# Reshaping a minibinder for a 5-nitroimidazole resistance protein

The surface this binder covers combines hydrophobic side chains from the target's helices with short stretches of strand and loop, and it includes a histidine and exposed lysines. It belongs to the 5-nitroimidazole antibiotic resistance protein from Dialister. Every structure and outcome here is a computed prediction, untested by experiment.

Target sequence: MEMEHRPMRRKDRLVTEEGEIRRILDACGIVHLGLYDEGRIYVVPVNYSYTYEGGKLSLFFHGATAGLKRELIEKDGRAGFEMDTGEKVIPHDTNPALYTNAYMSIIGSGRISIIQGKEEKKEILTSFMKQISGKDWTITDGMLKGCEVYRLEADEFQAKRNCPGKRQ

Starting minibinder, 71 residues: MEDLSDEEVLEIAKKLIYQHPDLKKFFSEEEIQNMPDDSVLFFFFNFVVPPGAFGPFYDVEDLRKYLSENF

Backbone model:
């Protein structure tokens, strides 16, 4: 008997449609990365941008050119990741037993690589800043100084959502 | 922070950027003082602000709001 599946997984919460997956990706804000360190798991939150087309999910994030995150990624690019949003209680006017939490999540695993080319870094950061700010940025050479850009290519992921009000 | 000019708000951000332990390895104090406004906003929101601690905006008014709420 598998302990992870007591009770059985709810299939009605799985999200497989690409537009819905993009809505989750747009809503979460940060992703938590699980990085491997010689028998230890280090968890680090990062802001992210993404591409998601044809079932292929990539996450992009950045950091300083020095530090523990950089060192772990150079040593071993394997990573788990989790993102979620949802803490709102969804009220029901006439039946309190129908109160529940709205949530959206994506969990998965993949491989992180460091973006080496200056023009690719600028392209990724331009898209990143557009996604988080809604504004077009001109990414300058000065902004690249001391800044590393990373790509996580998901090998697998699963998206879920609980939106009880939509069941009506 | 409401009474400070945009220039004064950006100067506070430059001081906080200079205090960042990783960024100061790559920028001199003079380079930070002469940093263009868009670069100040870029480094502040992407390196000084913790992940998830700020919304999706990044102009000087967003900087003013963040500083007012956290300092």
């Amino acid at each position: 008997m598998e302990m992870e599946h007591r009770p059985m997984r709810r299939k009605d919460r799985l999200v497989t449609e690409e537009g819905e997956i993009r809505r989750i990706l747009d809503a979460c804000g940060i992703v938590h990365l699980g990085l491997y360190d010689e028998g230890r798991i280090y968890v680090v939150p990062v802001n992210y941008s993404y591409t998601y087309e044809g079932g292929k999910l990539s996450l992009f994030f950045h950091g300083a050119t020095a530090g523990l995150k950089r060192e772990l990624i150079e040593k071993d690019g394997r990573a788990g990741f989790e993102m979620d949003t949802g803490e709102k209680v969804i009220p029901h006017d006439t039946n309190p037993a129908l109160y529940t939490n709205a949530y959206m999540s994506i969990i998965g695993s993949g491989r992180i690589s460091i973006i080496q080319g200056k023009e690719e870094k600028k392209e990724i950061l331009t898209s990143f800043m557009k996604q988080i700010s809604g504004k077009d940025w001109t990414i300058t050479d000065g902004m690249l100084k001391g800044c590393e850009v990373y790509r996580l290519e998901a090998d697998e992921f699963q998206a879920k959502r609980n939106c009880p009000g939509k069941r009506q | 922070m409401e009474d400070l000019s945009d220039e004064e708000v950006l100067e506070i951000a430059k001081k906080l950027i200079y205090q960042h332990p990783d960024l100061k390895k790559f920028f001199s104090e003079e380079e930070i003082q002469n940093m263009p406004d868009d670069s100040v906003l870029f480094f502040f929101f992407n390196f000084v602000v913790p992940p998830g601690a700020f919304g999706p905006f990044y102009d000087v008014e967003d900087l003013r709001k963040y500083l007012s709420e956290n300092f």

In the starting design, binder helix 4 sets F42 against target L125, M129, W137 and M143, while binder N46 and F47 meet target H62. Binder E31 forms a salt bridge with target K145. Each mutant is made from, and compared with, the incumbent, meaning the best design so far. All edits are to the binder.

## K25M/E31D

Is predicted binding enhanced by K25M/E31D? No, it is greatly diminished. In the incumbent, K25 on helix 2 grazes target A66, and E31 on helix 3 pairs with target K145. The mutant cannot be placed reliably on the target. The shorter aspartate may fall short of the lysine, but the effects of the two edits cannot be separated.

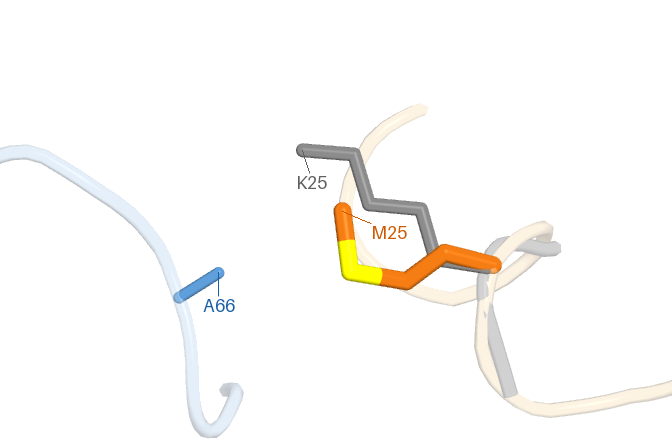
K25M near target A66, overlaid on the incumbent's pose, with the old side chain gray, the new one orange and the target's residues blue. In every panel, a dashed line is a polar contact in that particular model; some don't hold up in repeat predictions, and the text doesn't count them.

## F57K

Is F57K something I'd regret ordering? Probably, since predicted binding gets much worse. F57 sits in a binder loop, only brushing target I132 and S133, yet with lysine there no dependable complex emerges. Such light contacts do not explain so large a loss.

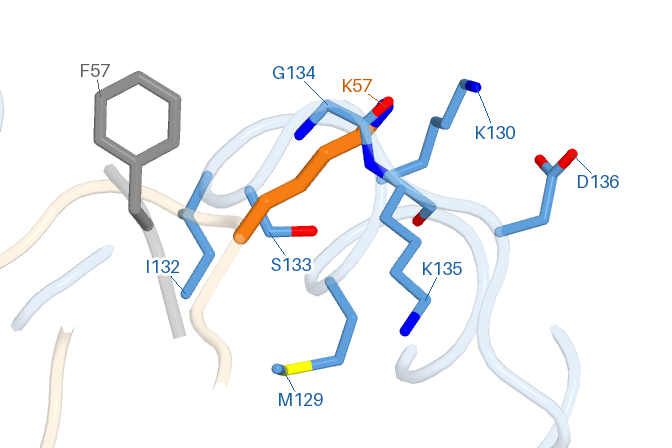
F57K on the incumbent's pose, with target residues including I132, S133 and K135.

## P51H

What does P51H do to the modelled strength of the complex? It weakens it severely. Binder loop residue P51 rests against target strand residues P45 and V46, and the histidine mutant has no trustworthy placement. Proline is compact and restrains the backbone, so a larger, more polar ring may spoil both the fit and the loop's shape.

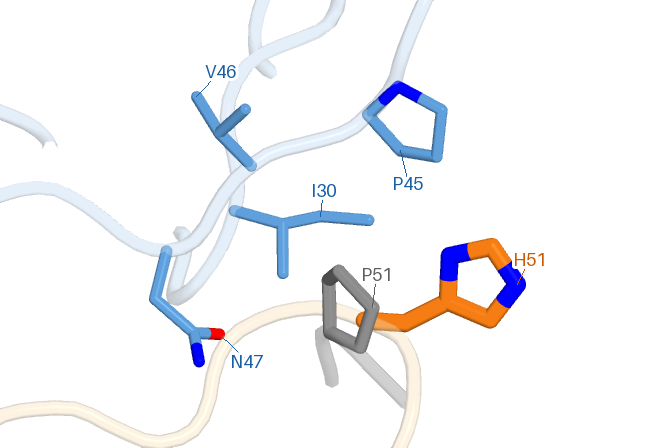
P51H on the incumbent's pose, beside target I30, P45, V46 and N47.

## F42M

Does F42M enhance predicted binding? No, it sharply diminishes it. F42 on helix 4 nestles among target L125, M129, W137 and M143, whereas the mutant's position on the target is uncertain. Methionine is hydrophobic too, but its flexible chain may be a poor substitute for a broad, rigid ring.

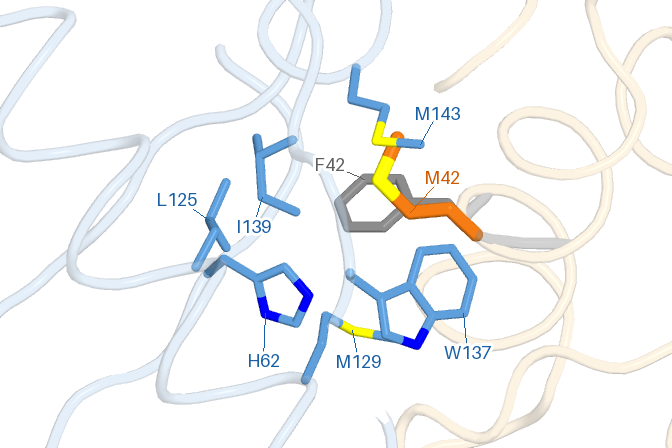
F42M on the incumbent's pose, with target residues including L125, M129, W137 and M143.

## S39F

Would I regret ordering S39F? Probably, as binding is expected to be far worse. The small S39 on helix 4 lies just within reach of target T140 and M143, and no convincing arrangement is found with phenylalanine. A plausible reading is that there is too little room for a ring, even beside a methionine.

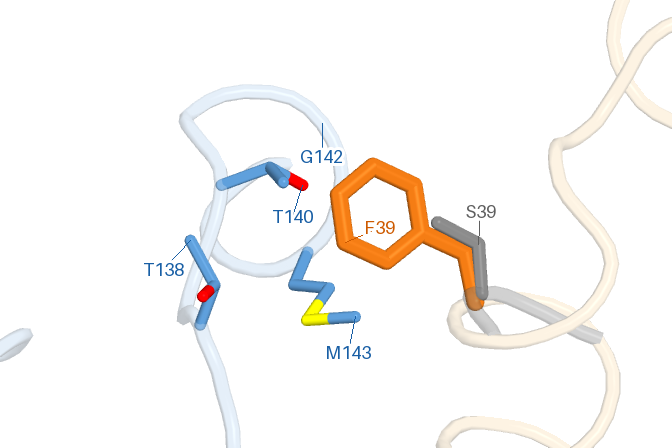
S39F on the incumbent's pose, near target T138, T140, G142 and M143.

## F42L

What does F42L do to the complex? It is predicted to weaken it greatly. The incumbent's contacts from F42 to the hydrophobic patch around target M129 and M143 give way to an unresolved binding mode. Leucine keeps the oily character but is smaller and not flat, which suggests that hydrophobicity alone is insufficient here.

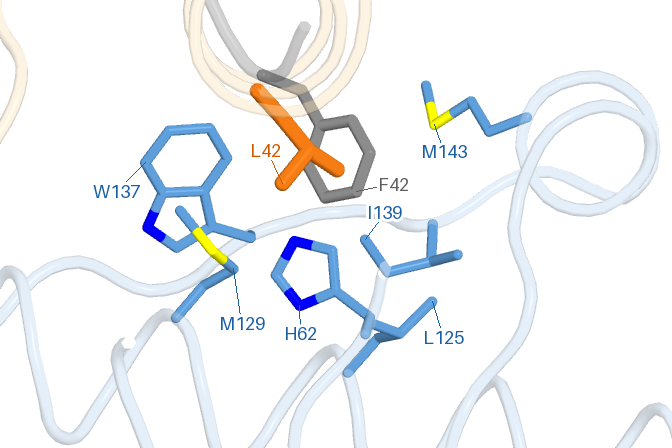
F42L with target H62, L125, M129, W137, I139 and M143.

## D38I

Is computed binding enhanced by D38I? No, it is much diminished. D38 on helix 4 lies against target M143, and the isoleucine mutant cannot be positioned with confidence. Although isoleucine might seem a natural partner for methionine, it removes a negative charge and adds a branched, nonpolar group where a polar one may be preferred.

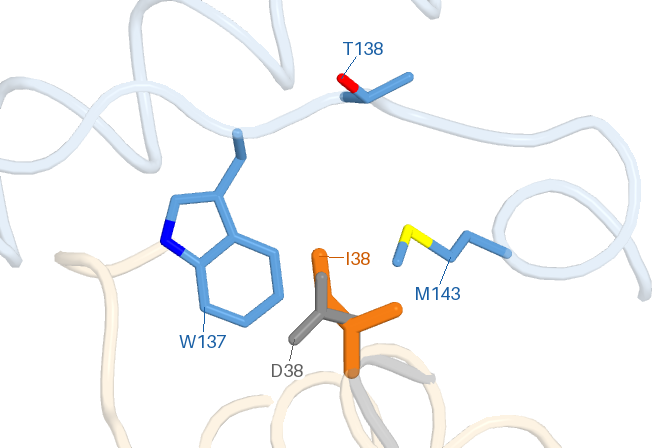
D38I on the incumbent's pose, near target W137, T138 and M143.

## F42V

Is F42V an order I'd come to regret? Very likely, because predicted binding falls steeply, leaving no reliable bound arrangement. Valine probably cannot span the space between target L125, M129, W137 and M143 as binder F42 does. Together with methionine and leucine, it points to a need for the ring's size and shape.

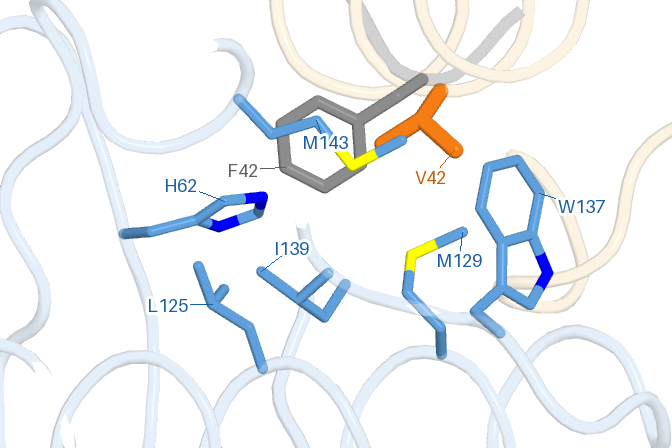
F42V on the incumbent's pose, with target residues including L125, M129, W137 and M143.

## P56I

What does P56I do to the predicted strength of the complex? Nothing notable. Binder loop residue P56 skims target I132 and S133, and isoleucine skims only S133. Elsewhere, binder F54 gains contact with target I132 while binder F42 loses target L125, changes that may offset each other. The starting design remains the incumbent.

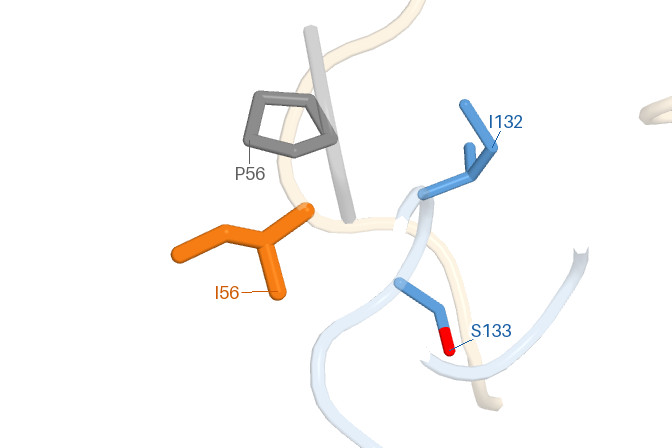
P56I beside target I132 and S133.

## Y58K

Is predicted binding enhanced by Y58K? Yes, it is. Binder loop residue Y58 lies against target S133, K135 and W137. Lysine gives up W137, keeps the others and adds a backbone hydrogen bond to K135.

Binder D38 also gains a salt bridge with target K135, and binder F45 and P56 settle against target I132 and S133 respectively, although binder F42 loses target L125. The benefit may come from a reseated loop more than from the new charge itself. Y58K is carried forward.

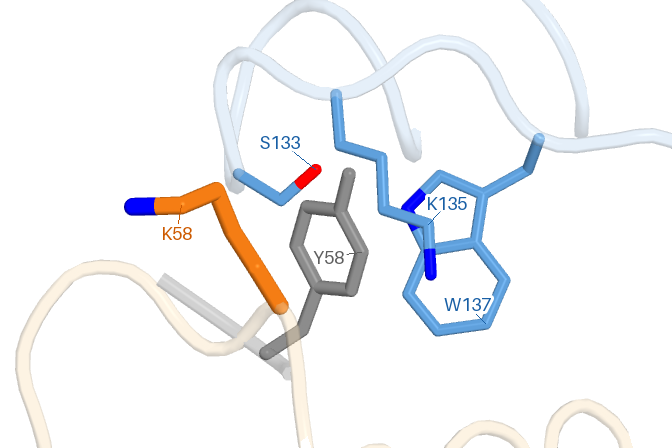
Y58K with target S133, K135 and W137.

## P51K

Would I be sorry to have ordered P51K? Probably, for modelled binding is far worse. The incumbent holds P51 against target P45 and V46, but the mutant finds no credible seat. A long, charged side chain seems ill suited to this nonpolar spot, and, as with histidine, proline's backbone restraint is gone.

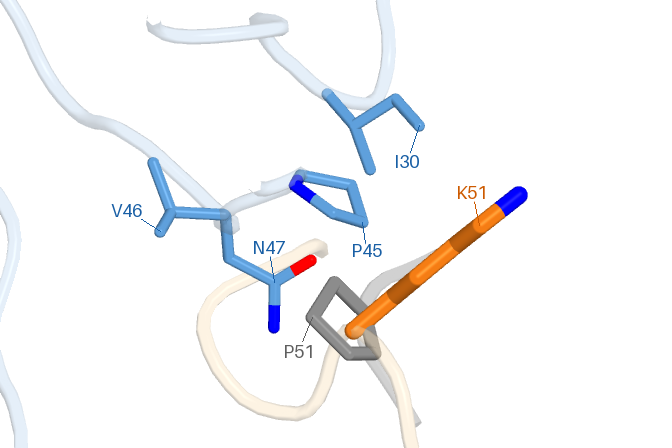
P51K on the incumbent's pose, beside target I30, P45, V46 and N47.

## F26V/F57K

What does F26V/F57K do to the complex? It is predicted to strengthen it. On helix 2, F26 contacts target T65 and G146 and makes a backbone hydrogen bond to K145; valine lies against T65 and K145 without that bond. Binder D22 and K25 gain contact with target A66, and binder F27 with target G146, perhaps because the smaller residue lets its neighbors approach.

In the binder loop, K57 brushes target S133 and W137 as F57 does, and K135 as well. Binder F43, F45 and P56 lose their contacts with target G142, I132 and S133 respectively. F57K alone fares badly in the starting design, so its effect seems to depend on F26V, Y58K or both. Neither new edit earns separate credit, and both are carried forward.

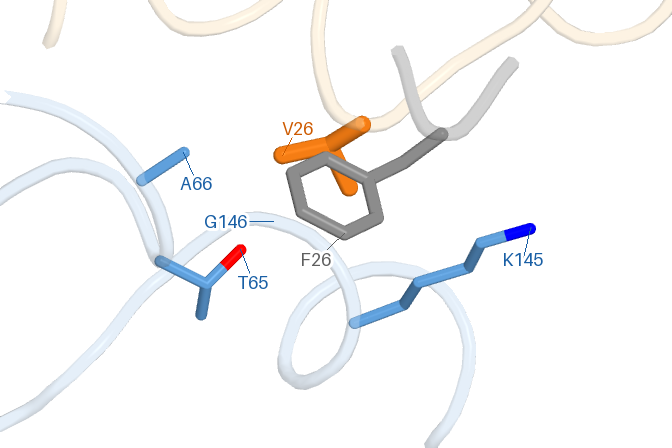
F26V with target T65, A66, K145 and G146.

## F43I

Does F43I enhance binding in the prediction? No, binding is greatly diminished. F43 on helix 4 presses against target M143 and G146, whereas isoleucine merely grazes G142. Binder V26 also loses target T65, and binder F42 loses target C147. A flat ring probably covers the surface left open by a glycine better than a branched side chain can.

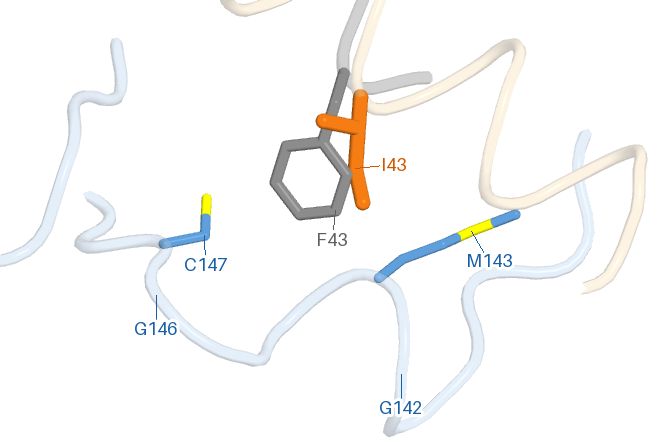
F43I with target G142, M143, G146 and C147.

## E31W/K57N

Is E31W/K57N something I'd regret ordering? Probably, since computed binding is much worse, and the binder sits differently. E31's salt bridge to target K145 disappears, and W31 instead meets target N47 and I132. Binder position 57 moves from the fringe of target S133, K135 and W137 to that of T65 and G146. Losing the bridge may help unseat the binder, but either edit could contribute.

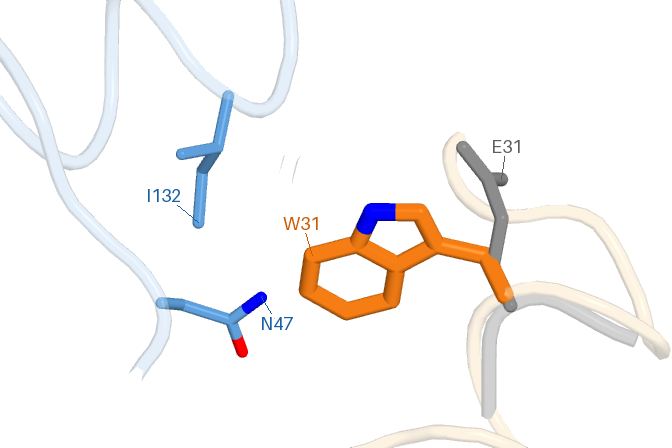
E31W near target N47 and I132, with the old binder laid onto the new pose.

## P56G

What does P56G do to the modelled strength of the complex? It strengthens it. Proline lightly touches target S133, and glycine is likewise only marginally in contact with I132 and S133. The gain appears next door, where binder K57 now rests against target K135 and makes a backbone hydrogen bond to it. Glycine may allow a loop conformation that proline and isoleucine disfavor. P56G joins the incumbent.

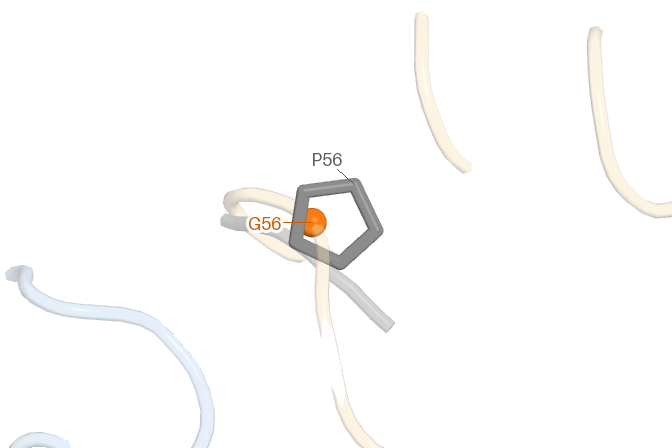
P56G, with no target residue close enough to be drawn.

## D38E

Is predicted binding enhanced by D38E? No, it is essentially unaltered. In this incumbent, D38 only skirts target W137 and M143. The longer glutamate makes fuller contact with W137, as do binder L41, F42 and K58, yet this brings no clear benefit and the edit is not kept. Set beside D38I in the starting design, it suggests that polarity or charge matters more here than length.

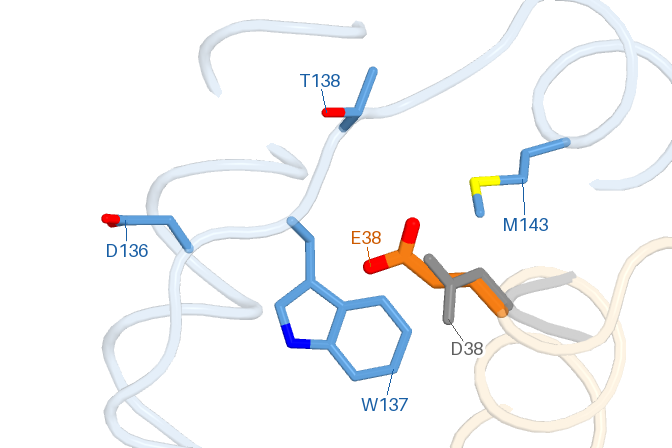
D38E with target D136, W137, T138 and M143.

## P51Y

Would ordering P51Y be a cause for regret? Probably, as predicted binding gets worse. Tyrosine keeps proline's contact with target P45 but trades V46 for I30. As with histidine and lysine, a larger side chain apparently cannot replace proline's compact fit and fixed backbone.

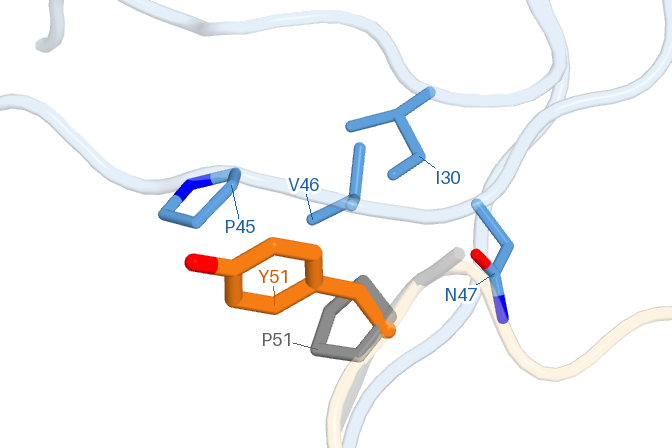
P51Y with target I30, P45, V46 and N47.

## K25T/E31Y

What does K25T/E31Y do to the complex? It is expected to weaken it drastically. The incumbent's K25 rests on target A66 and its E31 pairs with target K145, while the mutant has no dependable placement. Tyrosine cannot supply that salt bridge, and threonine is less favorable in a helix, so either edit or both may be responsible.

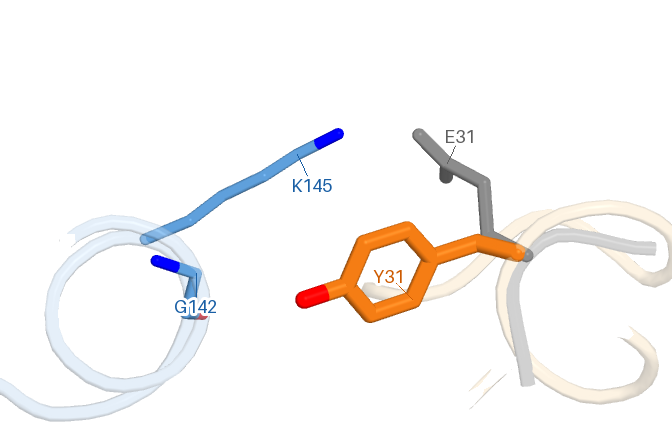
E31Y on the incumbent's pose, near target G142 and K145.

## The overall best design

The best design carries F26V/P56G/F57K/Y58K. It is predicted to bind far better than the start, with a confidently modelled interface.

Its sequence: MEDLSDEEVLEIAKKLIYQHPDLKKVFSEEEIQNMPDDSVLFFFFNFVVPPGAFGGKKDVEDLRKYLSENF

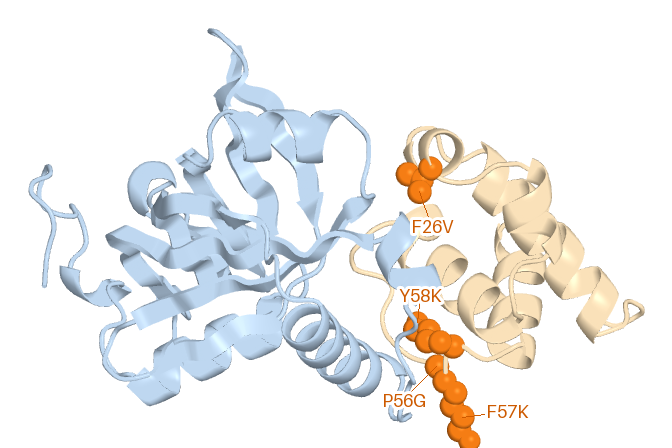
The whole final complex, with the target pale blue, the binder pale orange and the side chains that differ from the start as orange spheres.

## What this target wants from a binder

The predictions favor an aromatic core on binder helix 4. F42 meets target L125, M129, M143 and C147, and F43 covers target M143 and G146; every nonaromatic replacement tried is costly. Binder N46 hydrogen-bonds to target H62 and binder F47 lies along the same strand, although neither is varied.

Around that core, they favor proline at binder position 51, against target P45 and V46, and an acidic residue at binder position 38. Binder E31, facing target K145, also looks worth keeping, though it is only ever changed alongside another edit. The gains come with a flexible glycine at binder position 56, lysine at 58, and valine at 26 paired with lysine at 57, leaving the binder loop with a backbone hydrogen bond to target K135.

In the binder, the predictions argue against a bulky ring at 39, a branched hydrophobic residue at 38, large side chains at 51, lysine at 57 without its accompanying edits, and giving up either ring at 42 or 43.